Editing a minibinder against a putative pterin-4-alpha-carbinolamine dehydratase

The surface this binder covers consists of a largely hydrophobic helix face, a neighbouring strand rich in aromatic residues, and the loops at either end of that strand. It belongs to a putative pterin-4-alpha-carbinolamine dehydratase from Alphaproteobacteria.

Target sequence: MHKLKENELLALTQDCPRWKIDPDGKSIRADLSFADFKAAFAFMVAVAAEADRLDHHPEWFNVYNRVQIRLTTHDADAVTDRDQALARFIEQAALSSGVSPATSPA

Starting binder, 79 residues: SWLEKLKRFLRKLEKLPPEEKQKFVEENRELLKEIMREYFAGRGVTEEEIDKQIDGIIEVAPFAEPFLLYLRFQIKSNQ

Backbone model:
């Protein structure tokens, strides 16, 4: 387990633009929107399976078509390579389920 | 608590054949609304949004393995 350095965190958010670094630098968050519950459900099932495989789980909140996710490694009180791996999977799984663009017009 | 109610609901659902799961979810709509109101309390979620979520849940209930994984994960992500 490896705590990400600042440059590694920035590179992650550049590679995966839906992820934002929290102000304290200890977690990352994504706020994802899908077309409907069925798309969000397919995404969440895919993430749940990978989280179980990695033995590393996000904090999340789902309302209908929206999924809000927080990644951190509690034991490290930081973002680690375990969070990085899951964040990259989540970015790809979201694209596969038709997630809205990283910046949604209001 | 909503979490204890959801765990009990899941245990009952797991025992049912896949073809009976959708009917069970439909028959328990009001319990699911109660659970969701507690889960969403203070988050600005409307009754309409809760109804939409339940409609979606009923639609996916026949996909037994993925649906159970979804419910277990909701429990796990909130403990």

At the start, the binder's fourth helix lies along the target helix from Phe37 to Asp52, while its second and third helices reach target Phe61 through Tyr64. All structures and outcomes here are computational predictions, judged at the interface rather than measured. Each trial edits the current lead, meaning the best binder so far.

1. Does G56Q+F73E make this a better binder? Result: No, it is predicted to be worse. Binder Phe73 rests against target Ala48, Ala51, His57, Pro58 and Trp60, while binder Gly56 only grazes target Phe37. The variant cannot be placed reliably, so its contacts are unknown. A carboxylate may sit poorly in that mostly nonpolar pocket, but either edit could be responsible.

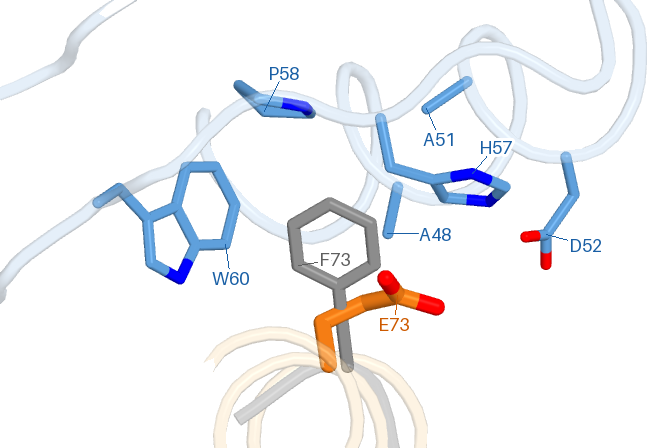
F73E laid onto the earlier pose, with the old side chain gray, the new one orange, and target residues including Ala48, His57 and Trp60 blue. These views use one predicted model apiece and draw its polar contacts as dashes; the text follows the consensus of the predictions, so the two can differ.

2. Does the K21I+F63Y variant bind more tightly or more loosely than the current lead? Result: Far more tightly, by prediction, and it takes the lead. Binder Phe63 has no lasting contact, whereas tyrosine leans on target Lys38 and hydrogen bonds to it. Binder Gln74 also gains a hydrogen bond to target Trp60. Binder position 21 stays off the interface, so the added hydroxyl is a plausible cause, though the edits are not tested apart.

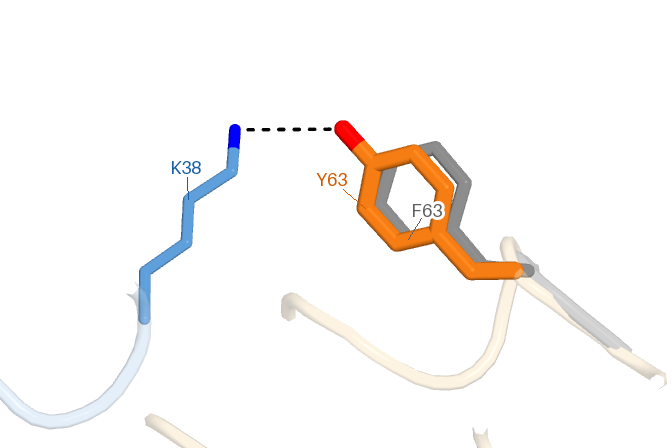
F63Y beside target Lys38.

3. Could Y70Q+F73V give the binder a tighter hold? Result: No, the modelled hold is far looser. Binder Tyr70 links the target's helix and strand, touching Phe37, Phe41 and Met44 and hydrogen bonding to Asn62. With this ring and that of binder Phe73 both gone, no dependable pose emerges. Lost packing is a likely reason, but each edit's share is unknown.

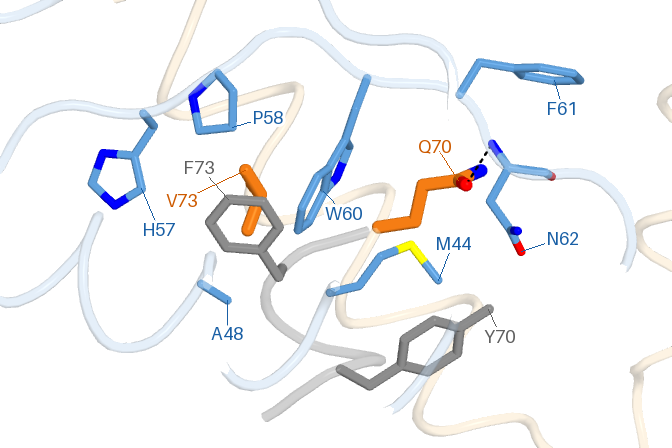
Y70Q+F73V near target Met44, Ala48, Trp60 and Asn62.

4. How does L69I+Q74N compare with the current lead? Result: It is predicted to underperform by a wide margin. Binder Leu69 covers target Ala48 and Ala49, while isoleucine scarcely reaches Ala48. Asparagine, one carbon shorter than binder Gln74, loses the hydrogen bond to target Trp60, and binder Tyr39 slips off target Phe61. New contacts elsewhere, including salt bridges to target Lys38 and Arg66, do not compensate.

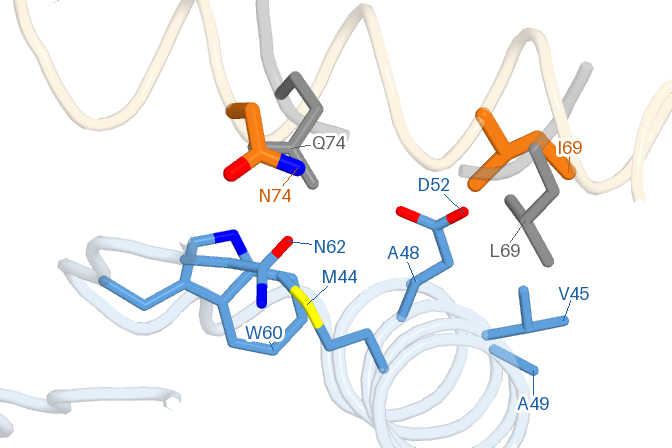
L69I+Q74N near target Ala48, Ala49 and Trp60.

5. Is the V60M+L69N variant a stronger binder than the current lead? Result: No, it is computed to be much weaker. Methionine keeps binder Val60's contacts with target Phe37 and Phe41 and adds Lys38, but binder Asn69 largely lets go of the two target alanines. Either that loss or the bulkier methionine could be the cost.

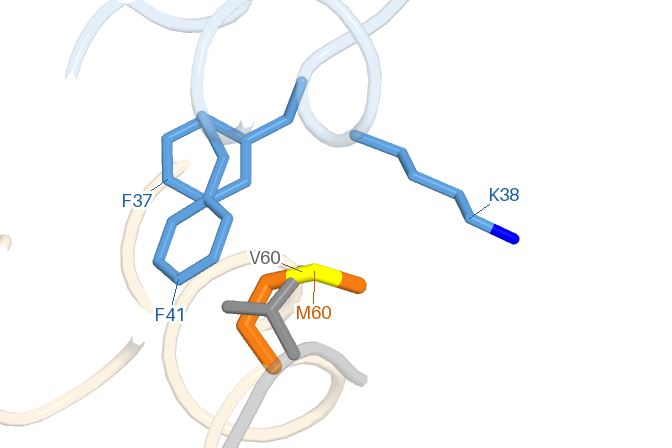
V60M with target Phe37, Lys38 and Phe41.

6. Does Q53H improve the binder? Result: Yes, it is predicted to, and the edit is kept. Binder Gln53 touches target Phe37 and hydrogen bonds to Asn62 and the Tyr64 backbone. Histidine gives up the Asn62 bond but keeps the backbone one, and nestles among target Phe37, Asn62, Val63 and Tyr64. A flat polar ring probably suits this site because it can pack and bond at once. Binder Gln74 also settles against target Trp60.

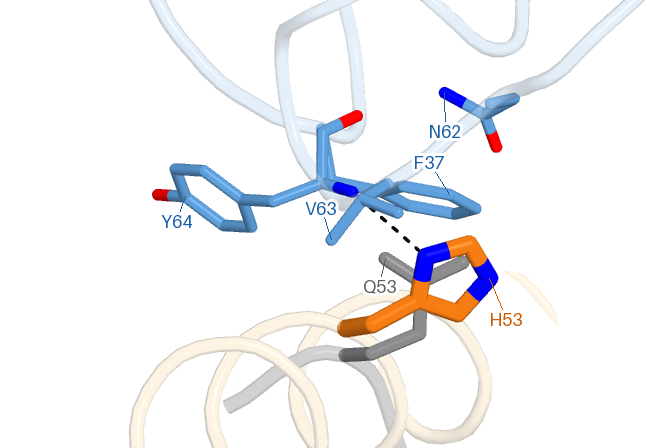
Q53H among target Phe37, Asn62, Val63 and Tyr64.

7. Would L69W tighten or loosen binding? Result: Loosen it, according to the prediction. In the current lead, binder Leu69 sits on target Ala48, and tryptophan shifts that contact to Ala49. The large ring gains no additional partner, suggesting that extra bulk fits this stretch of helix poorly.

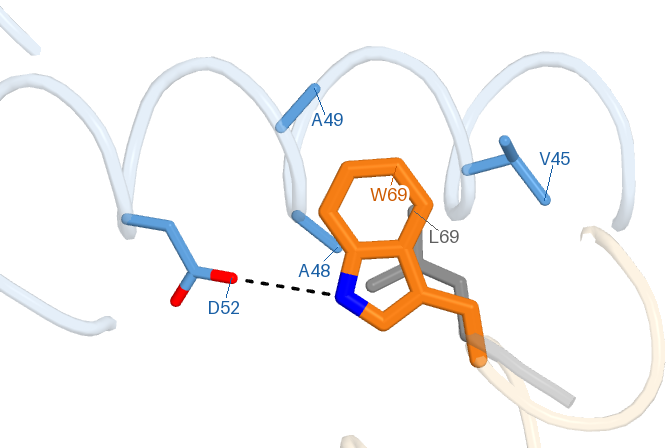
L69W near target Val45, Ala48, Ala49 and Asp52.

8. Could G56L strengthen the binder's grip? Result: No, a looser grip is expected. Leucine reaches target Phe37 and Tyr64, where glycine offers almost nothing. However, binder Ile57 loses target Phe37, and target Lys38 loses both its packing with binder Val60 and its hydrogen bond to binder Tyr63. The new side chain seems to displace its neighbours, outweighing the contacts gained.

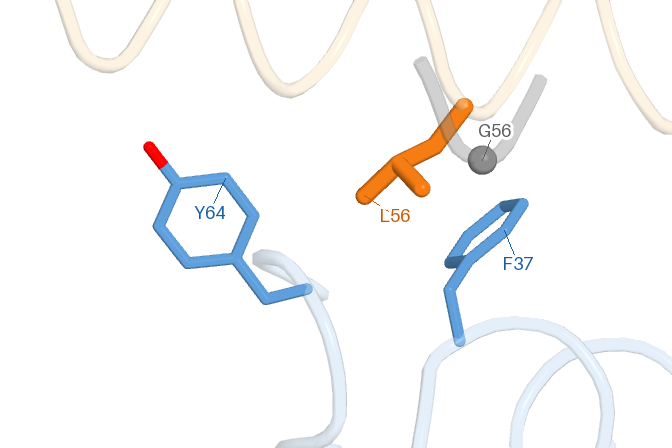
G56L with target Phe37 and Tyr64.

9. How does L69Q+F73Y fare against the current lead? Result: It is predicted to match it roughly, so the lead stands. Binder Gln69 leaves target Ala48 and merely brushes Asp52, while binder Tyr73 keeps all of phenylalanine's partners except target Ala51. Target Trp60 loses binder Gln74 but gains a backbone hydrogen bond from binder Ser77. These changes may offset one another.

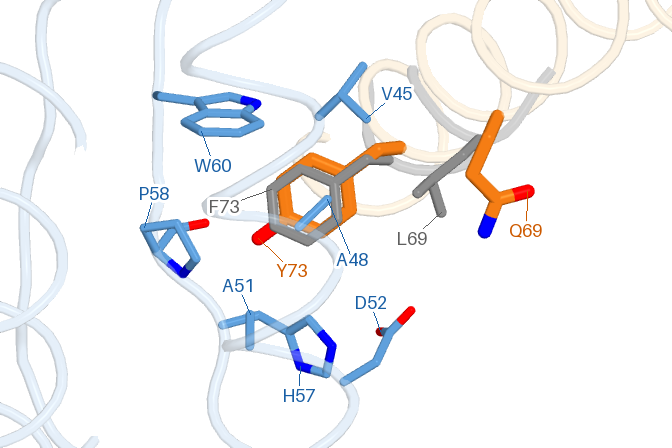
L69Q+F73Y near target Ala48, Asp52, His57 and Trp60.

10. Is the F73R variant stronger than the current lead? Result: No, it is modelled as weaker. Arginine forms a salt bridge with target Asp52 and a hydrogen bond to His57, but drops Ala51 and Pro58. Binder Lys76 loses its own bridge to target Asp52, and binder Gln74 loses target Trp60. The new charge appears only to take over an existing pairing, at the expense of packing.

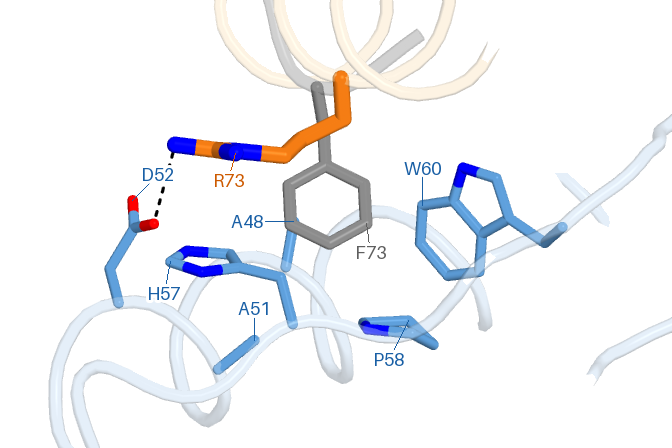
F73R near target Asp52, His57 and Trp60.

11. Does Y39Q+P66D make a better binder? Result: Yes, by prediction, and both edits carry forward. Binder Tyr39 by now only skims target Trp60 and Phe61, and glutamine makes no stable contact. Binder Asp66 touches target Phe41 and Val45 just as proline does. Binder Ser77 gains a hydrogen bond to the target Pro58 backbone, but contacts at the edited positions do not explain the improvement.

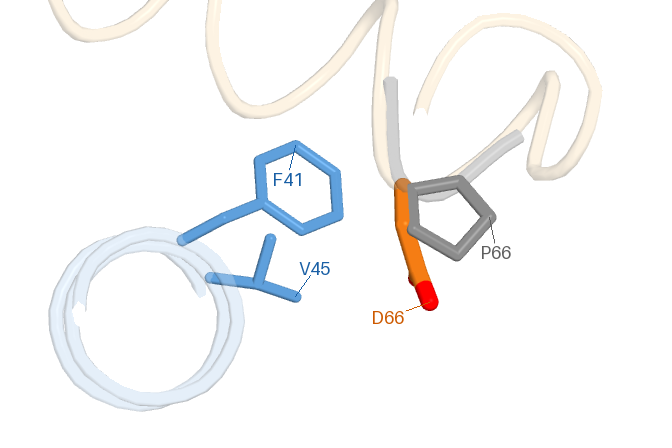
P66D with target Phe41 and Val45.

12. Does the H53V variant hold the target more tightly or more loosely? Result: More loosely, in the prediction. Valine retains target Val63 and Tyr64 but loses Phe37 and Asn62, and its side chain cannot make histidine's hydrogen bond. Binder Tyr63, Phe67 and Tyr70 each lose a contact with the target helix too. Both reach and polarity seem to matter at binder position 53.

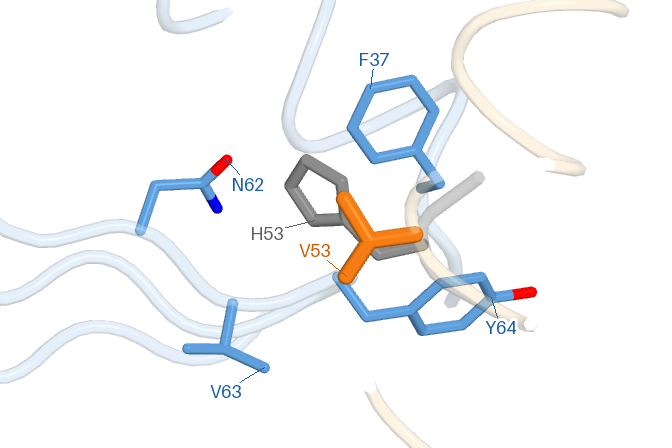
H53V among target Phe37, Asn62, Val63 and Tyr64.

13. Could R43L give a tighter hold? Result: No, the computed hold stays similar, and the edit is not kept. Arginine and leucine both rest on target Phe61 from a binder loop, which suggests that this contact depends on the side chain's carbons more than its charge.

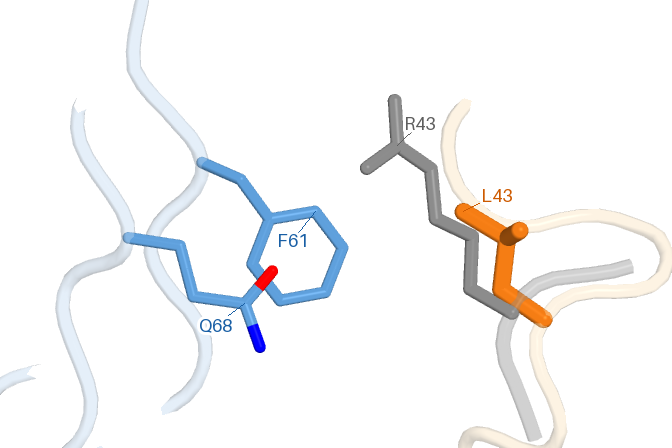
R43L with target Phe61 and Gln68.

14. How does I57Q+F73A measure up to the current lead? Result: It is predicted to outperform it and becomes the lead. Binder Gln57 keeps isoleucine's contact with target Phe37. Binder Ala73 gives up most of the pocket but still touches target Trp60, now hydrogen bonding to it through its own backbone. Binder Ser77 bonds to the Trp60 backbone, while binder Gln74 loses that residue and binder Tyr63 stops packing against target Lys38. A small side chain may let the helix approach the strand, though neither edit is tested alone.

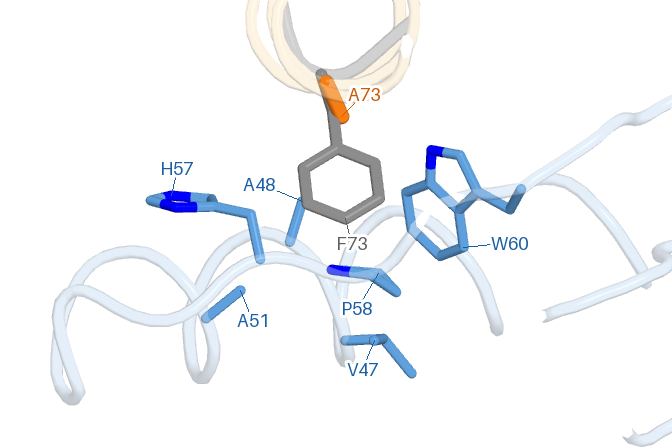
F73A near target Ala48, His57, Pro58 and Trp60.

15. Is the D66M+K76T variant a stronger binder? Result: No, it is predicted to be far weaker. Threonine loses both binder Lys76's salt bridge to target Asp52 and its contact with His57. Binder Met66 keeps target Phe41 but not Val45, and binder Leu69 comes off target Ala49. The broken charge pair is a reasonable suspect, but both edits may contribute.

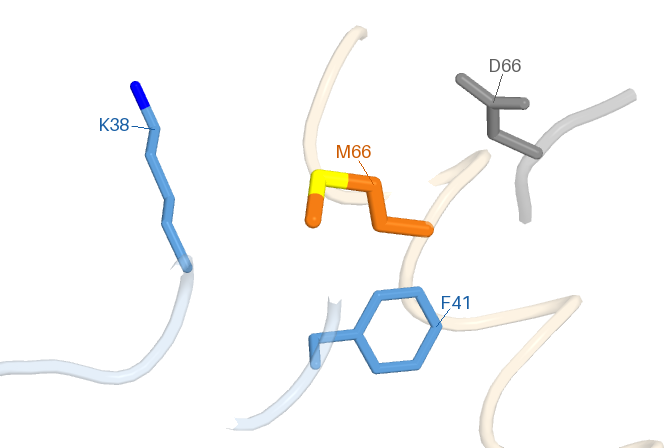
D66M with target Lys38 and Phe41, the old binder laid onto the new pose.

16. Does F40L+R43L improve on the current lead? Result: No, the prediction is about the same, and the lead is unchanged. Binder Leu40 covers target Phe61 and Val63 as phenylalanine does, and binder Leu43 again keeps target Phe61. This patch apparently accepts aliphatic as well as aromatic partners.

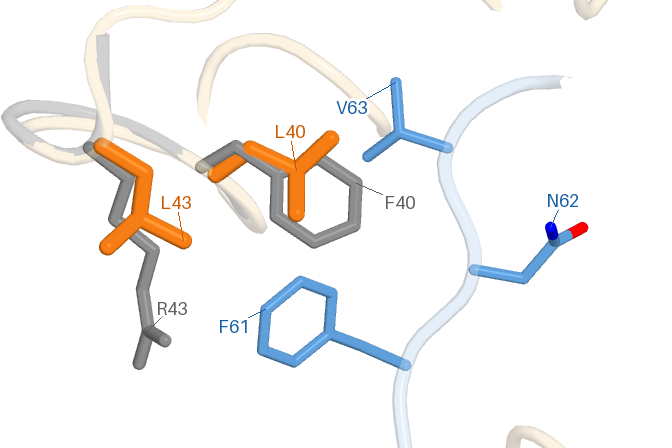
F40L+R43L with target Phe61, Asn62 and Val63.

17. Would E49I+E59G make binding tighter or looser? Result: Neither; it is expected to bind about as well, and the edits are not kept. Binder position 49 only grazes target Val63 and Tyr64 with either side chain, and glycine removes binder Glu59's faint contact with target Lys38. Both positions seem peripheral.

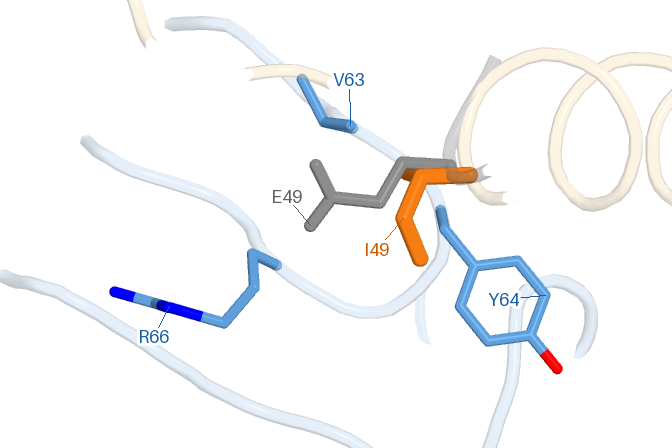
E49I near target Val63, Tyr64 and Arg66.

The best design overall comes from trial 14 and carries K21I+Y39Q+Q53H+I57Q+F63Y+P66D+F73A. It is predicted to bind far better than the start, with a confidently modelled interface.

Final binder: SWLEKLKRFLRKLEKLPPEEIQKFVEENRELLKEIMREQFAGRGVTEEEIDKHIDGQIEVAPYAEDFLLYLRAQIKSNQ

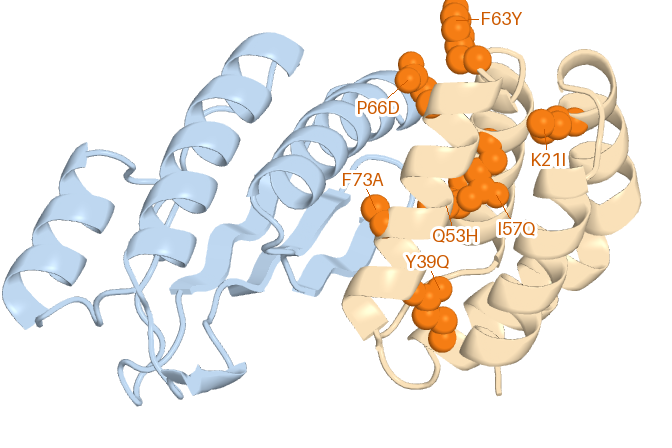
The final complex, with the target pale blue, the binder pale orange, and side chains that differ from the start as orange spheres.

What does this target want from a binder? Along the target helix from Phe37 to Ala49, the predictions favor mostly nonpolar cover, supplied by binder Val60, Phe67, Leu69 and Tyr70, with binder Lys76 pairing with target Asp52 beyond it. Along the strand, they favor a ring that packs and hydrogen bonds at binder position 53, hydrocarbon contact from positions 40 and 43, and hydrogen bonds to target Trp60. Binder His53 is the only gain isolated by a single edit; Tyr63, Asp66 and the small Ala73 are each favored as part of a pair.

The predictions disfavor leucine at binder position 56, tryptophan at 69, valine at 53 and arginine at 73. Paired edits also caution against glutamate at 73, shortening Gln74 while changing Leu69, and giving up Tyr70 or Lys76. They tend to penalize a new contact that displaces existing ones.